Side-chain changes in a minibinder against polyhydroxyalkanoic acid synthase

The target was polyhydroxyalkanoic acid synthase from Alphaproteobacteria, possibly a single domain of it.

Target sequence: MAKPVSITVSHDLGREGAVARLREGIDRIRDRLGLVKMQLVEERWEGDTLHFGVAALGYTVRGRLDVEQALVRVEMMLPWVLAVFAEKLKIGVQKQGQILLEKPRA

Starting binder sequence: GYNFEYRIPVARVEKPSGLIYDLDVYYDKKKKILLLAKYQKLGDKASYNPLEFPVEEEEIESDVEDLRKAAEEYQNQ

The two are predicted to dock like this:
């Protein structure tokens, strides 16, 4: 049984700026996943929504990421084994999301 | 490399389809990580899929119990 998990990440980039930052970062994210034997198996943008899939531990974790003016919402379905570690995964996603969406300094 | 303190067998699931699913947990005290190791076999296809999680030693027994309960639920599906 898969368990739904919802995560939000705040930002001050605006909708278009956050989308651009996420699109720019996707290749780096893909390379990093490969280093830990994880694979991005779906990346499909529909407007301001990214539909994604990541293969890990013999499972595929699928979800969506919705970009808003000051917030990014991530919703995903965790397979039962990974759902046990949902709290740790949410914290990790929030930290990495903040890093990616942090404004560069002039 | 890992320096595992100990190994905890967590679950074995066997479905009528012939799927065998073994789940073990290893703890590396120096790195403070829990290695979740999954062995999965169906027919001639087998895979071994480890995944690391940061963990405090005090959390291990609770995490293992949660995994055991989740495996029981999966077995009954």
């Amino acid at each position: 049984m898969a368990k739904p998990v919802s995560i939000t990440v705040s930002h001050d980039l605006g909708r278009e700026g956050a989308v651009a930052r996420l699109r720019e970062g996707i290749d780096r994210i893909r390379d990093r996943l490969g280093l830990v034997k994880m694979q991005l198996v779906e990346e499909r943008w529909e407007g301001d929504t990214l539909h994604f899939g990541v293969a890990a531990l013999g499972y595929t974790v699928r979800g969506r990421l919705d970009v808003e003016q000051a917030l990014v919402r991530v919703e995903m379905m965790l397979p039962w084994v990974l759902a046990v570690f949902a709290e740790k995964l949410k914290i990790g996603v929030q930290k990495q999301g903040q890093i990616l969406l942090e404004k560069p300094r002039a | 490399g890992y320096n595992f303190e100990y190994r905890i067998p967590v679950a074995r699931v066997e479905k009528p389809s012939g799927l065998i699913y073994d789940l073990d947990v290893y703890y590396d005290k120096k790195k403070k990580i829990l290695l979740l190791a999954k062995y999965q076999k169906l027919g001639d296809k087998a895979s071994y899929n480890p995944l690391e999680f940061p963990v405090e030693e005090e959390e291990i027994e609770s995490d293992v119990e949660d995994l055991r309960k989740a495996a029981e639920e999966y077995q009954n599906q």

All structures and binding effects here were model predictions, and experiments might show otherwise.

Step 1 was p.Glu59Trp, in the binder's helix, where the glutamate formed a salt bridge with target Lys88. Upon this change, the complex was predicted to form far less readily, and the starting design remained the baseline. The variant could not be placed reliably on the target. Losing the charge pair, adding a bulky ring, or both may have been responsible.

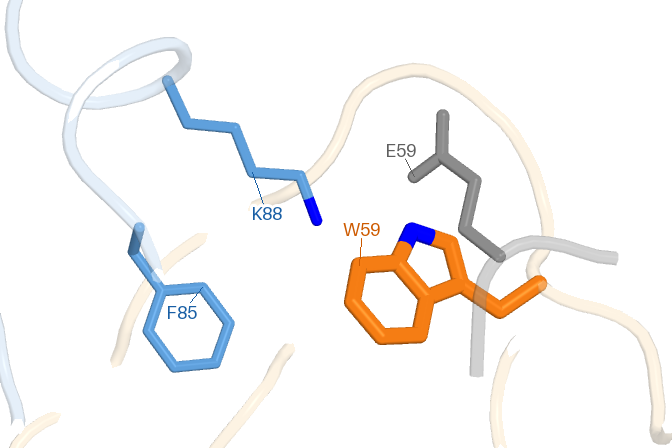
The p.Glu59Trp variant laid onto the baseline pose near target Phe85 and Lys88, with the old side chain gray, the new one orange and target residues blue. In every panel, a dashed line is a polar contact in that particular model; some don't hold up in repeat predictions, and the text doesn't count them.

Step 2, p.Glu52Leu, replaced a glutamate in the binder's fourth strand that had no lasting contact with the target. The variant's predicted affinity increased greatly, and it became the baseline. Leu52 lay against target Val36 and Lys37 and formed a backbone-to-backbone hydrogen bond with Val36. A nonpolar side chain probably let the strand settle close enough for the main chains to pair.

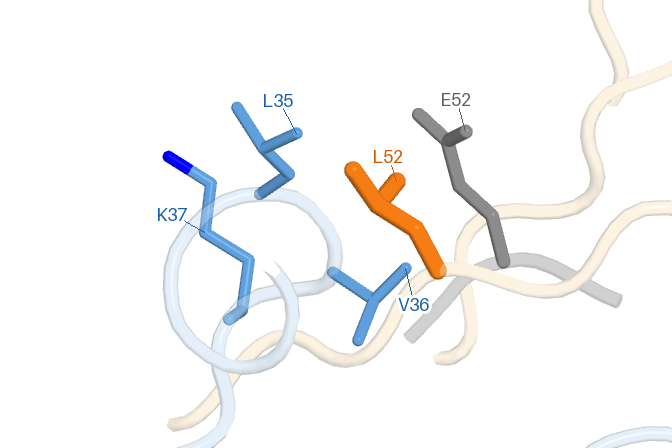
Close-up of p.Glu52Leu with target Leu35, Val36 and Lys37.

Step 3 was p.Pro54Leu, further along that strand, at a proline with no steady partner on the target. Relative to the baseline, it made a far poorer predicted binder and was dropped. No dependable bound structure emerged, so contacts could not explain the loss. Proline restricts the backbone and may have held this stretch in a suitable shape.

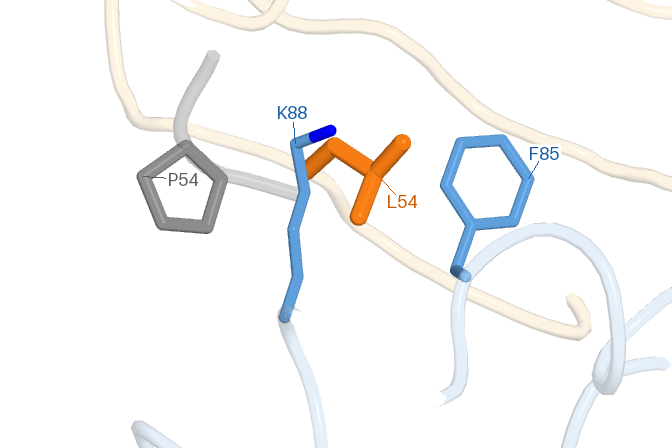
The p.Pro54Leu variant laid onto the baseline pose near target Phe85 and Lys88.

Step 4, p.Asp63Ile, replaced a helix aspartate that touched target Phe85 and formed a salt bridge with Lys88. The modelled complex formed more readily, and the change was kept. Ile63 gave up the salt bridge but stayed on Phe85, which binder Leu36 now also reached, while binder Leu51 met target Ala56. Nonpolar packing around the phenyl ring was apparently worth more than this charge pair.

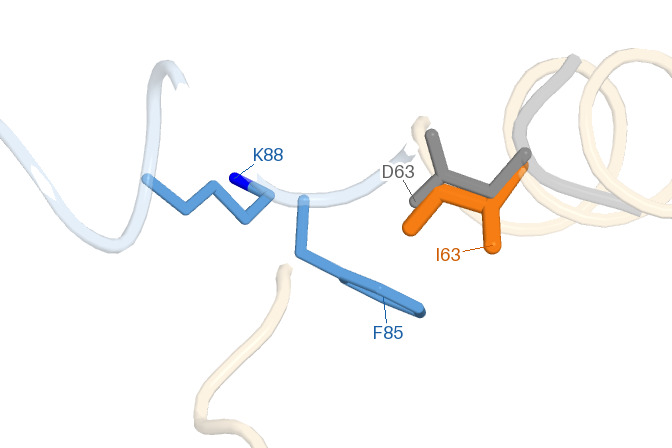
Close-up of p.Asp63Ile with target Phe85 and Lys88.

Step 5 was p.Tyr21Ile, in the second strand. The tyrosine had initially hydrogen-bonded to target Tyr59 and touched Trp80 and Val81, but in the current baseline it only grazed Tyr59. The variant's computed affinity increased, making it the new baseline. Binder Ile21 and Leu23 both gained contact with target Trp80, while binder Leu51 left target Ala56. The smaller side chain may have helped the strand fit against the indole ring.

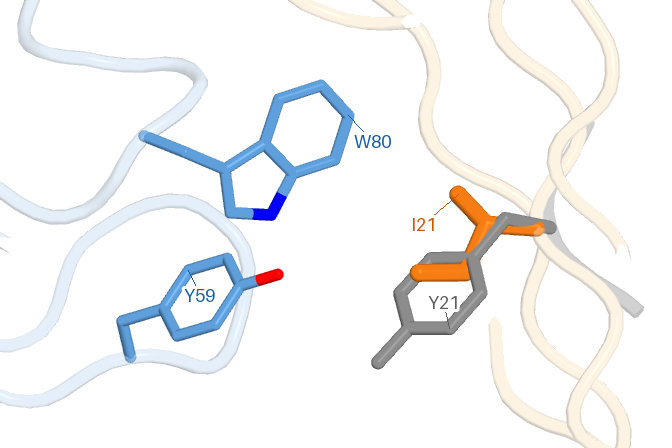
Close-up of p.Tyr21Ile with target Tyr59 and Trp80.

Step 6, p.Lys38Tyr, replaced a third-strand lysine that lay along target Leu57 and Tyr59 and hydrogen-bonded to the Leu57 backbone. It gave a predicted binder about equivalent to the baseline, so lysine stayed. The tyrosine touched both residues plus target Val81, and hydrogen-bonded to Tyr59 instead. These gains plausibly just offset the lost backbone bond.

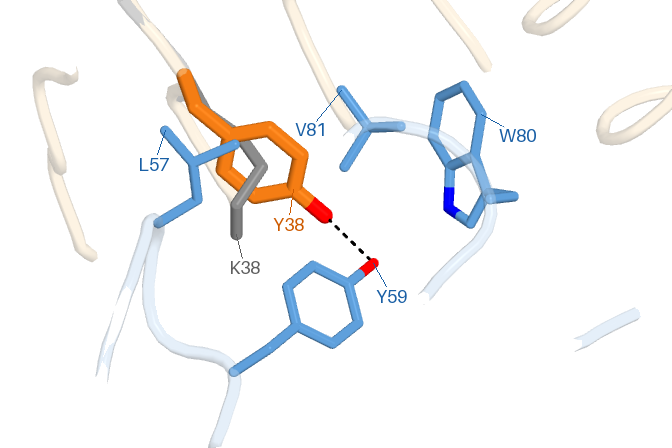
Close-up of p.Lys38Tyr with target Leu57, Tyr59, Trp80 and Val81.

Step 7 was p.Leu23His, at a second-strand leucine resting on target Trp80 and Val81. The complex was predicted to form less readily, and leucine was retained. Histidine reached the same two residues, although binder Lys38 lost its packing against target Tyr59. The polar imidazole was probably a poorer match for this hydrophobic patch.

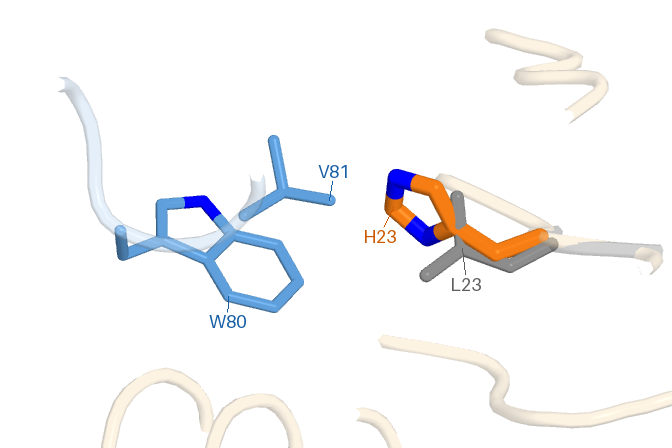
Close-up of p.Leu23His with target Trp80 and Val81.

Step 8, p.Leu52Ile, altered the leucine that touched target Val36 and Lys37 and paired with the Val36 backbone. Predicted affinity was roughly maintained, and the baseline stood. Isoleucine reproduced both the packing and the hydrogen bond, suggesting that the branching of the aliphatic side chain mattered little here.

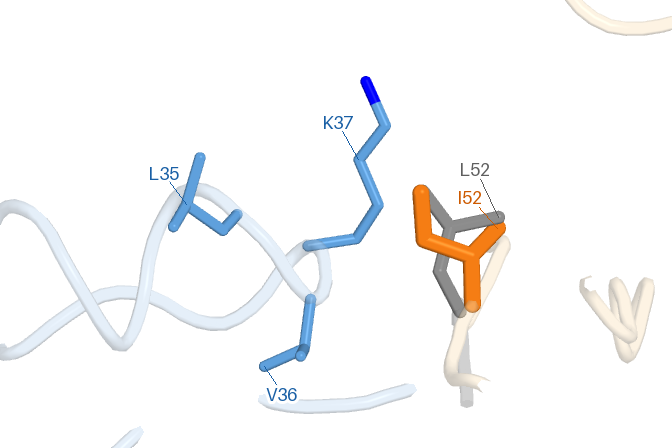
Close-up of p.Leu52Ile with target Leu35, Val36 and Lys37.

Step 9 was p.Val13Ile, at a first-strand valine that only brushed target Trp80. The result was a comparable predicted binder and was not carried forward. Ile13 made fuller contact with Trp80, but binder Leu23 lost target Val81, so one small gain may have cancelled one small loss.

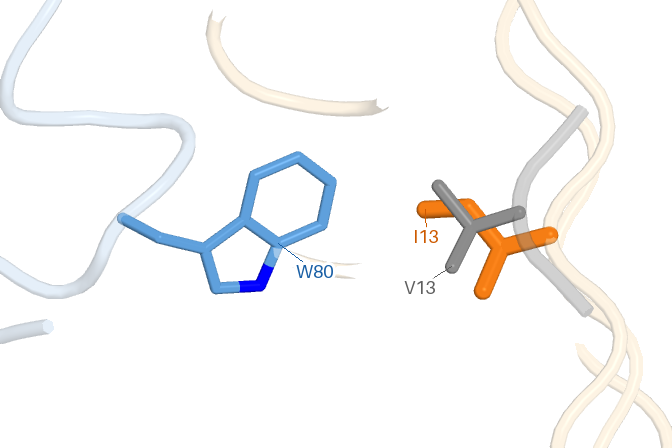
Close-up of p.Val13Ile with target Trp80.

Step 10, p.Asn49Val, replaced a fourth-strand asparagine that sat against Leu57 and Gly58 in a target loop. The modelled complex formed about as readily, leaving the baseline unchanged. Valine kept only the Leu57 contact, which suggested that touching Gly58 contributed little.

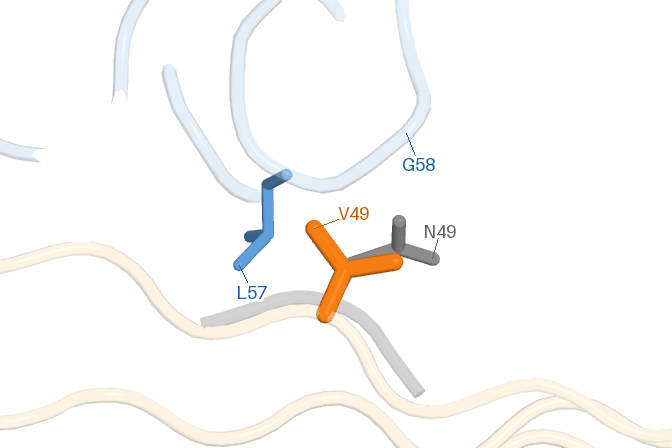
Close-up of p.Asn49Val with target Leu57 and Gly58.

Step 11 was p.Ala71Met, at a helix alanine in contact with target Trp80. The variant's expected affinity decreased, and it was set aside. Met71 still touched Trp80 and binder Asp66 reached target Val84, but binder Leu23 lost both Trp80 and Val81. The longer side chain probably crowded the tryptophan and shifted it away from the binder's sheet.

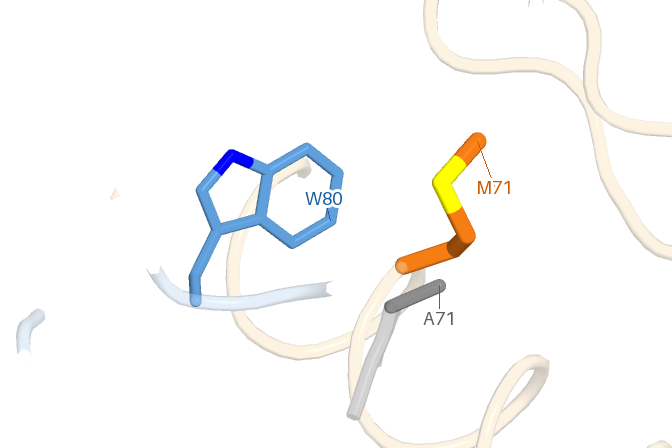
Close-up of p.Ala71Met with target Trp80.

Step 12, p.Asn49Leu, returned to the asparagine beside target Leu57 and Gly58. The variant was predicted to be about as good a binder as the baseline, which was kept. Leucine held both contacts, while binder Phe53 gained target Leu89 and binder Leu23 lost target Val81. Extra hydrophobic surface here seemed to bring no net benefit.

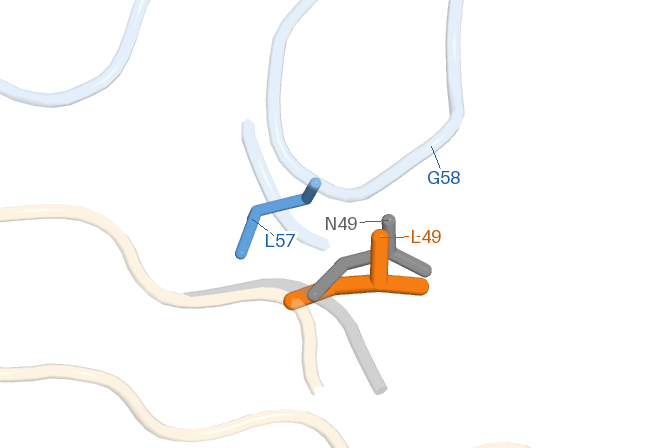
Close-up of p.Asn49Leu with target Leu57 and Gly58.

Step 13, p.Asn49Gln, lengthened the same amide side chain on target Leu57 and Gly58 by one carbon. The complex was computed to form about as readily, and the change was not adopted. Glutamine preserved both contacts and binder Phe53 again reached target Leu89, an addition apparently too minor to matter.

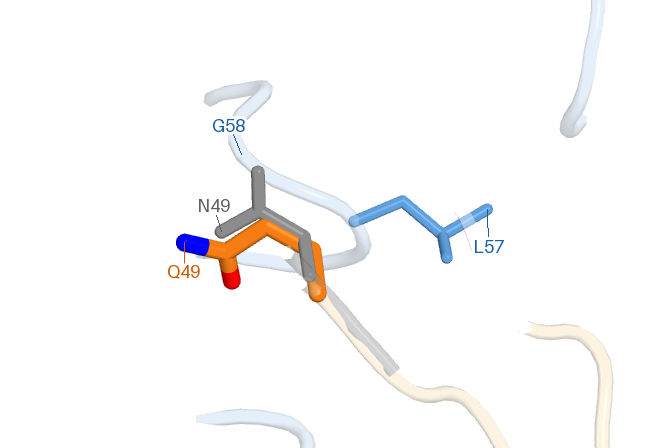
Close-up of p.Asn49Gln with target Leu57 and Gly58.

Step 14, p.Asn49Ser, shortened the side chain facing target Leu57 and Gly58. Modelled affinity stayed about level, and asparagine remained. Like valine, serine touched only Leu57, again implying that the Gly58 contact was dispensable.

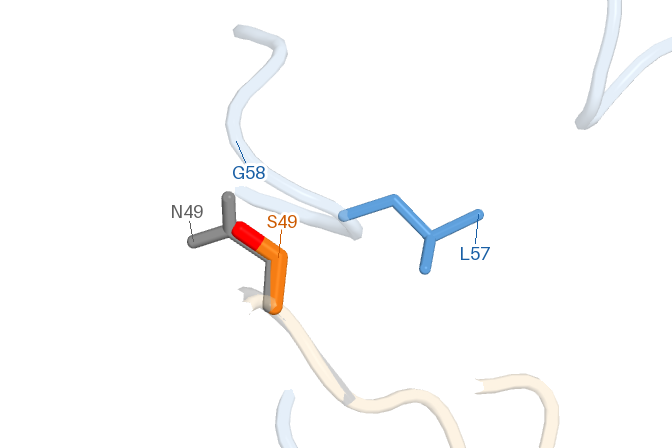
Close-up of p.Asn49Ser with target Leu57 and Gly58.

Step 15, p.Asn49Asp, put a negative charge where the neutral amide met target Leu57 and Gly58. This made an essentially equivalent predicted binder, and the baseline held. Aspartate kept both contacts. The position was probably exposed enough for a charge to stay hydrated.

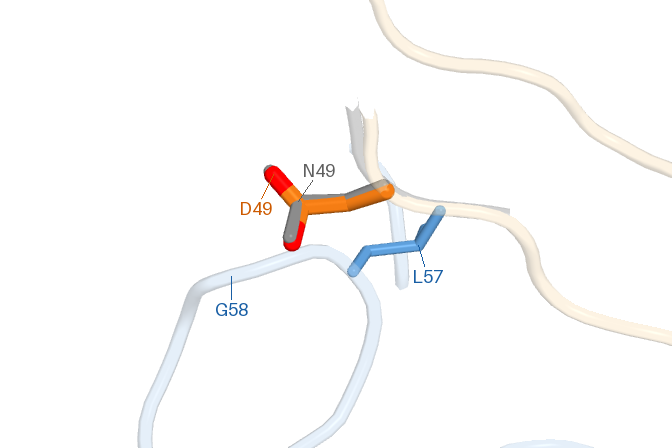
Close-up of p.Asn49Asp with target Leu57 and Gly58.

Step 16, p.Tyr74Gly, removed a ring near the end of the binder's helix that leaned on target Trp80. The predicted complex formed less readily, so tyrosine was kept. Glycine made no stable contact, and binder Leu23 lost target Val81. Reduced cover for the tryptophan was a likely cause, and glycine may also have loosened the helix.

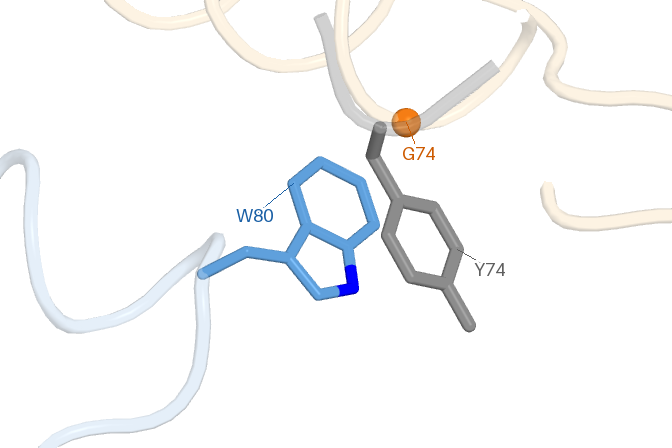
Close-up of p.Tyr74Gly with target Trp80.

Step 17 was p.Pro50Ala, at a fourth-strand proline in marginal contact with target Lys37 and Leu57. Computed affinity was more or less maintained, and the baseline did not move. Alanine rested against Lys37. The rigid ring seemed unnecessary at this position.

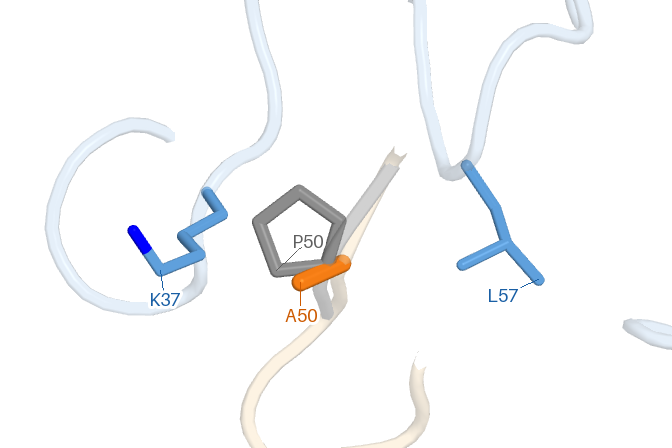
Close-up of p.Pro50Ala with target Lys37 and Leu57.

Step 18, p.Leu51Tyr, replaced a fourth-strand leucine nestled against target Met38 and Leu57. Relative to the baseline, it made a much poorer predicted binder and was discarded. Tyrosine kept those partners and added target Val36, Leu82 and Phe85, and binder Phe53 reached target Lys88. However, binder Leu36 and Leu67 both lost Phe85. The larger ring probably wedged into the interface and disturbed its packing, perhaps also burying an unpaired hydroxyl.

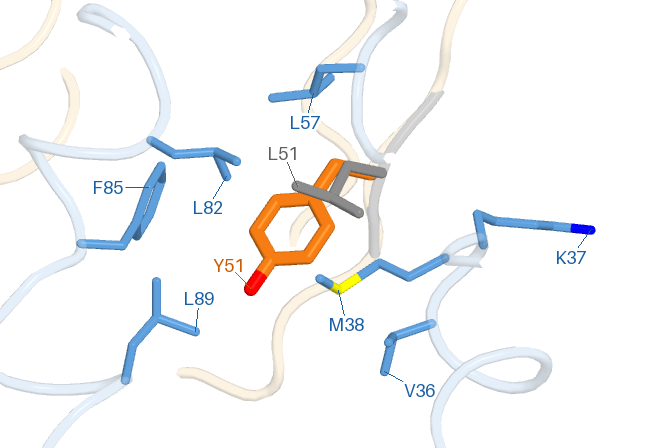
Close-up of p.Leu51Tyr with target Val36, Lys37, Met38, Leu57, Leu82, Phe85 and Leu89.

The best design overall was p.Tyr21Ile/p.Glu52Leu/p.Asp63Ile. It was predicted to bind far better than the starting design, with a confidently modelled interface.

Final binder sequence: GYNFEYRIPVARVEKPSGLIIDLDVYYDKKKKILLLAKYQKLGDKASYNPLLFPVEEEEIESIVEDLRKAAEEYQNQ

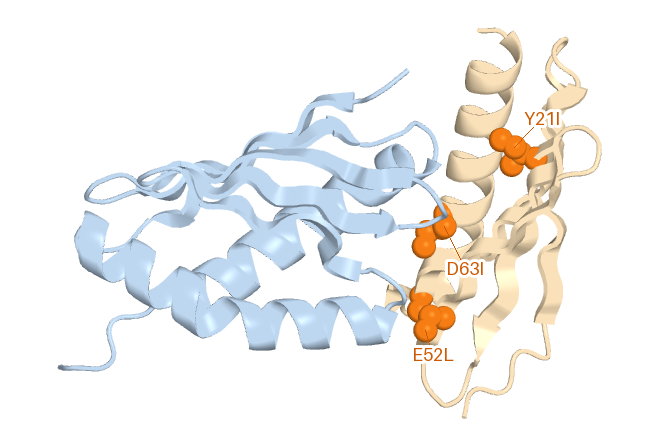
The whole final complex, with the target pale blue, the binder pale orange and side chains that differ from the start as orange spheres.

Taken together, the predictions favored close, mostly nonpolar packing around target Trp80, Phe85 and Leu57. Trp80 was enclosed by binder Ile21, Leu23, Ala70, Ala71 and Tyr74, with aliphatic residues preferred at 21 and 23, a small one at 71 and the aromatic ring retained at 74. Phe85 was covered by binder Leu36, Phe53, Ile63 and Leu67, and Leu57 by binder Leu36, Lys38, Asn49 and Leu51. At binder position 52, either leucine or isoleucine supported backbone pairing with target Val36. Binder position 49 tolerated every replacement tried, 38 accepted tyrosine, 13 isoleucine and 50 alanine, all without predicted gain.

The predictions also favored keeping binder Glu59, the partner of target Lys88, and binder Pro54 despite its lack of steady contacts, although each was tested with only one replacement. They argued against acidic residues at binder positions 52 and 63, a polar ring at 23, glycine at 74 and extra bulk at 51 or 71, even where a larger side chain touched more of the target.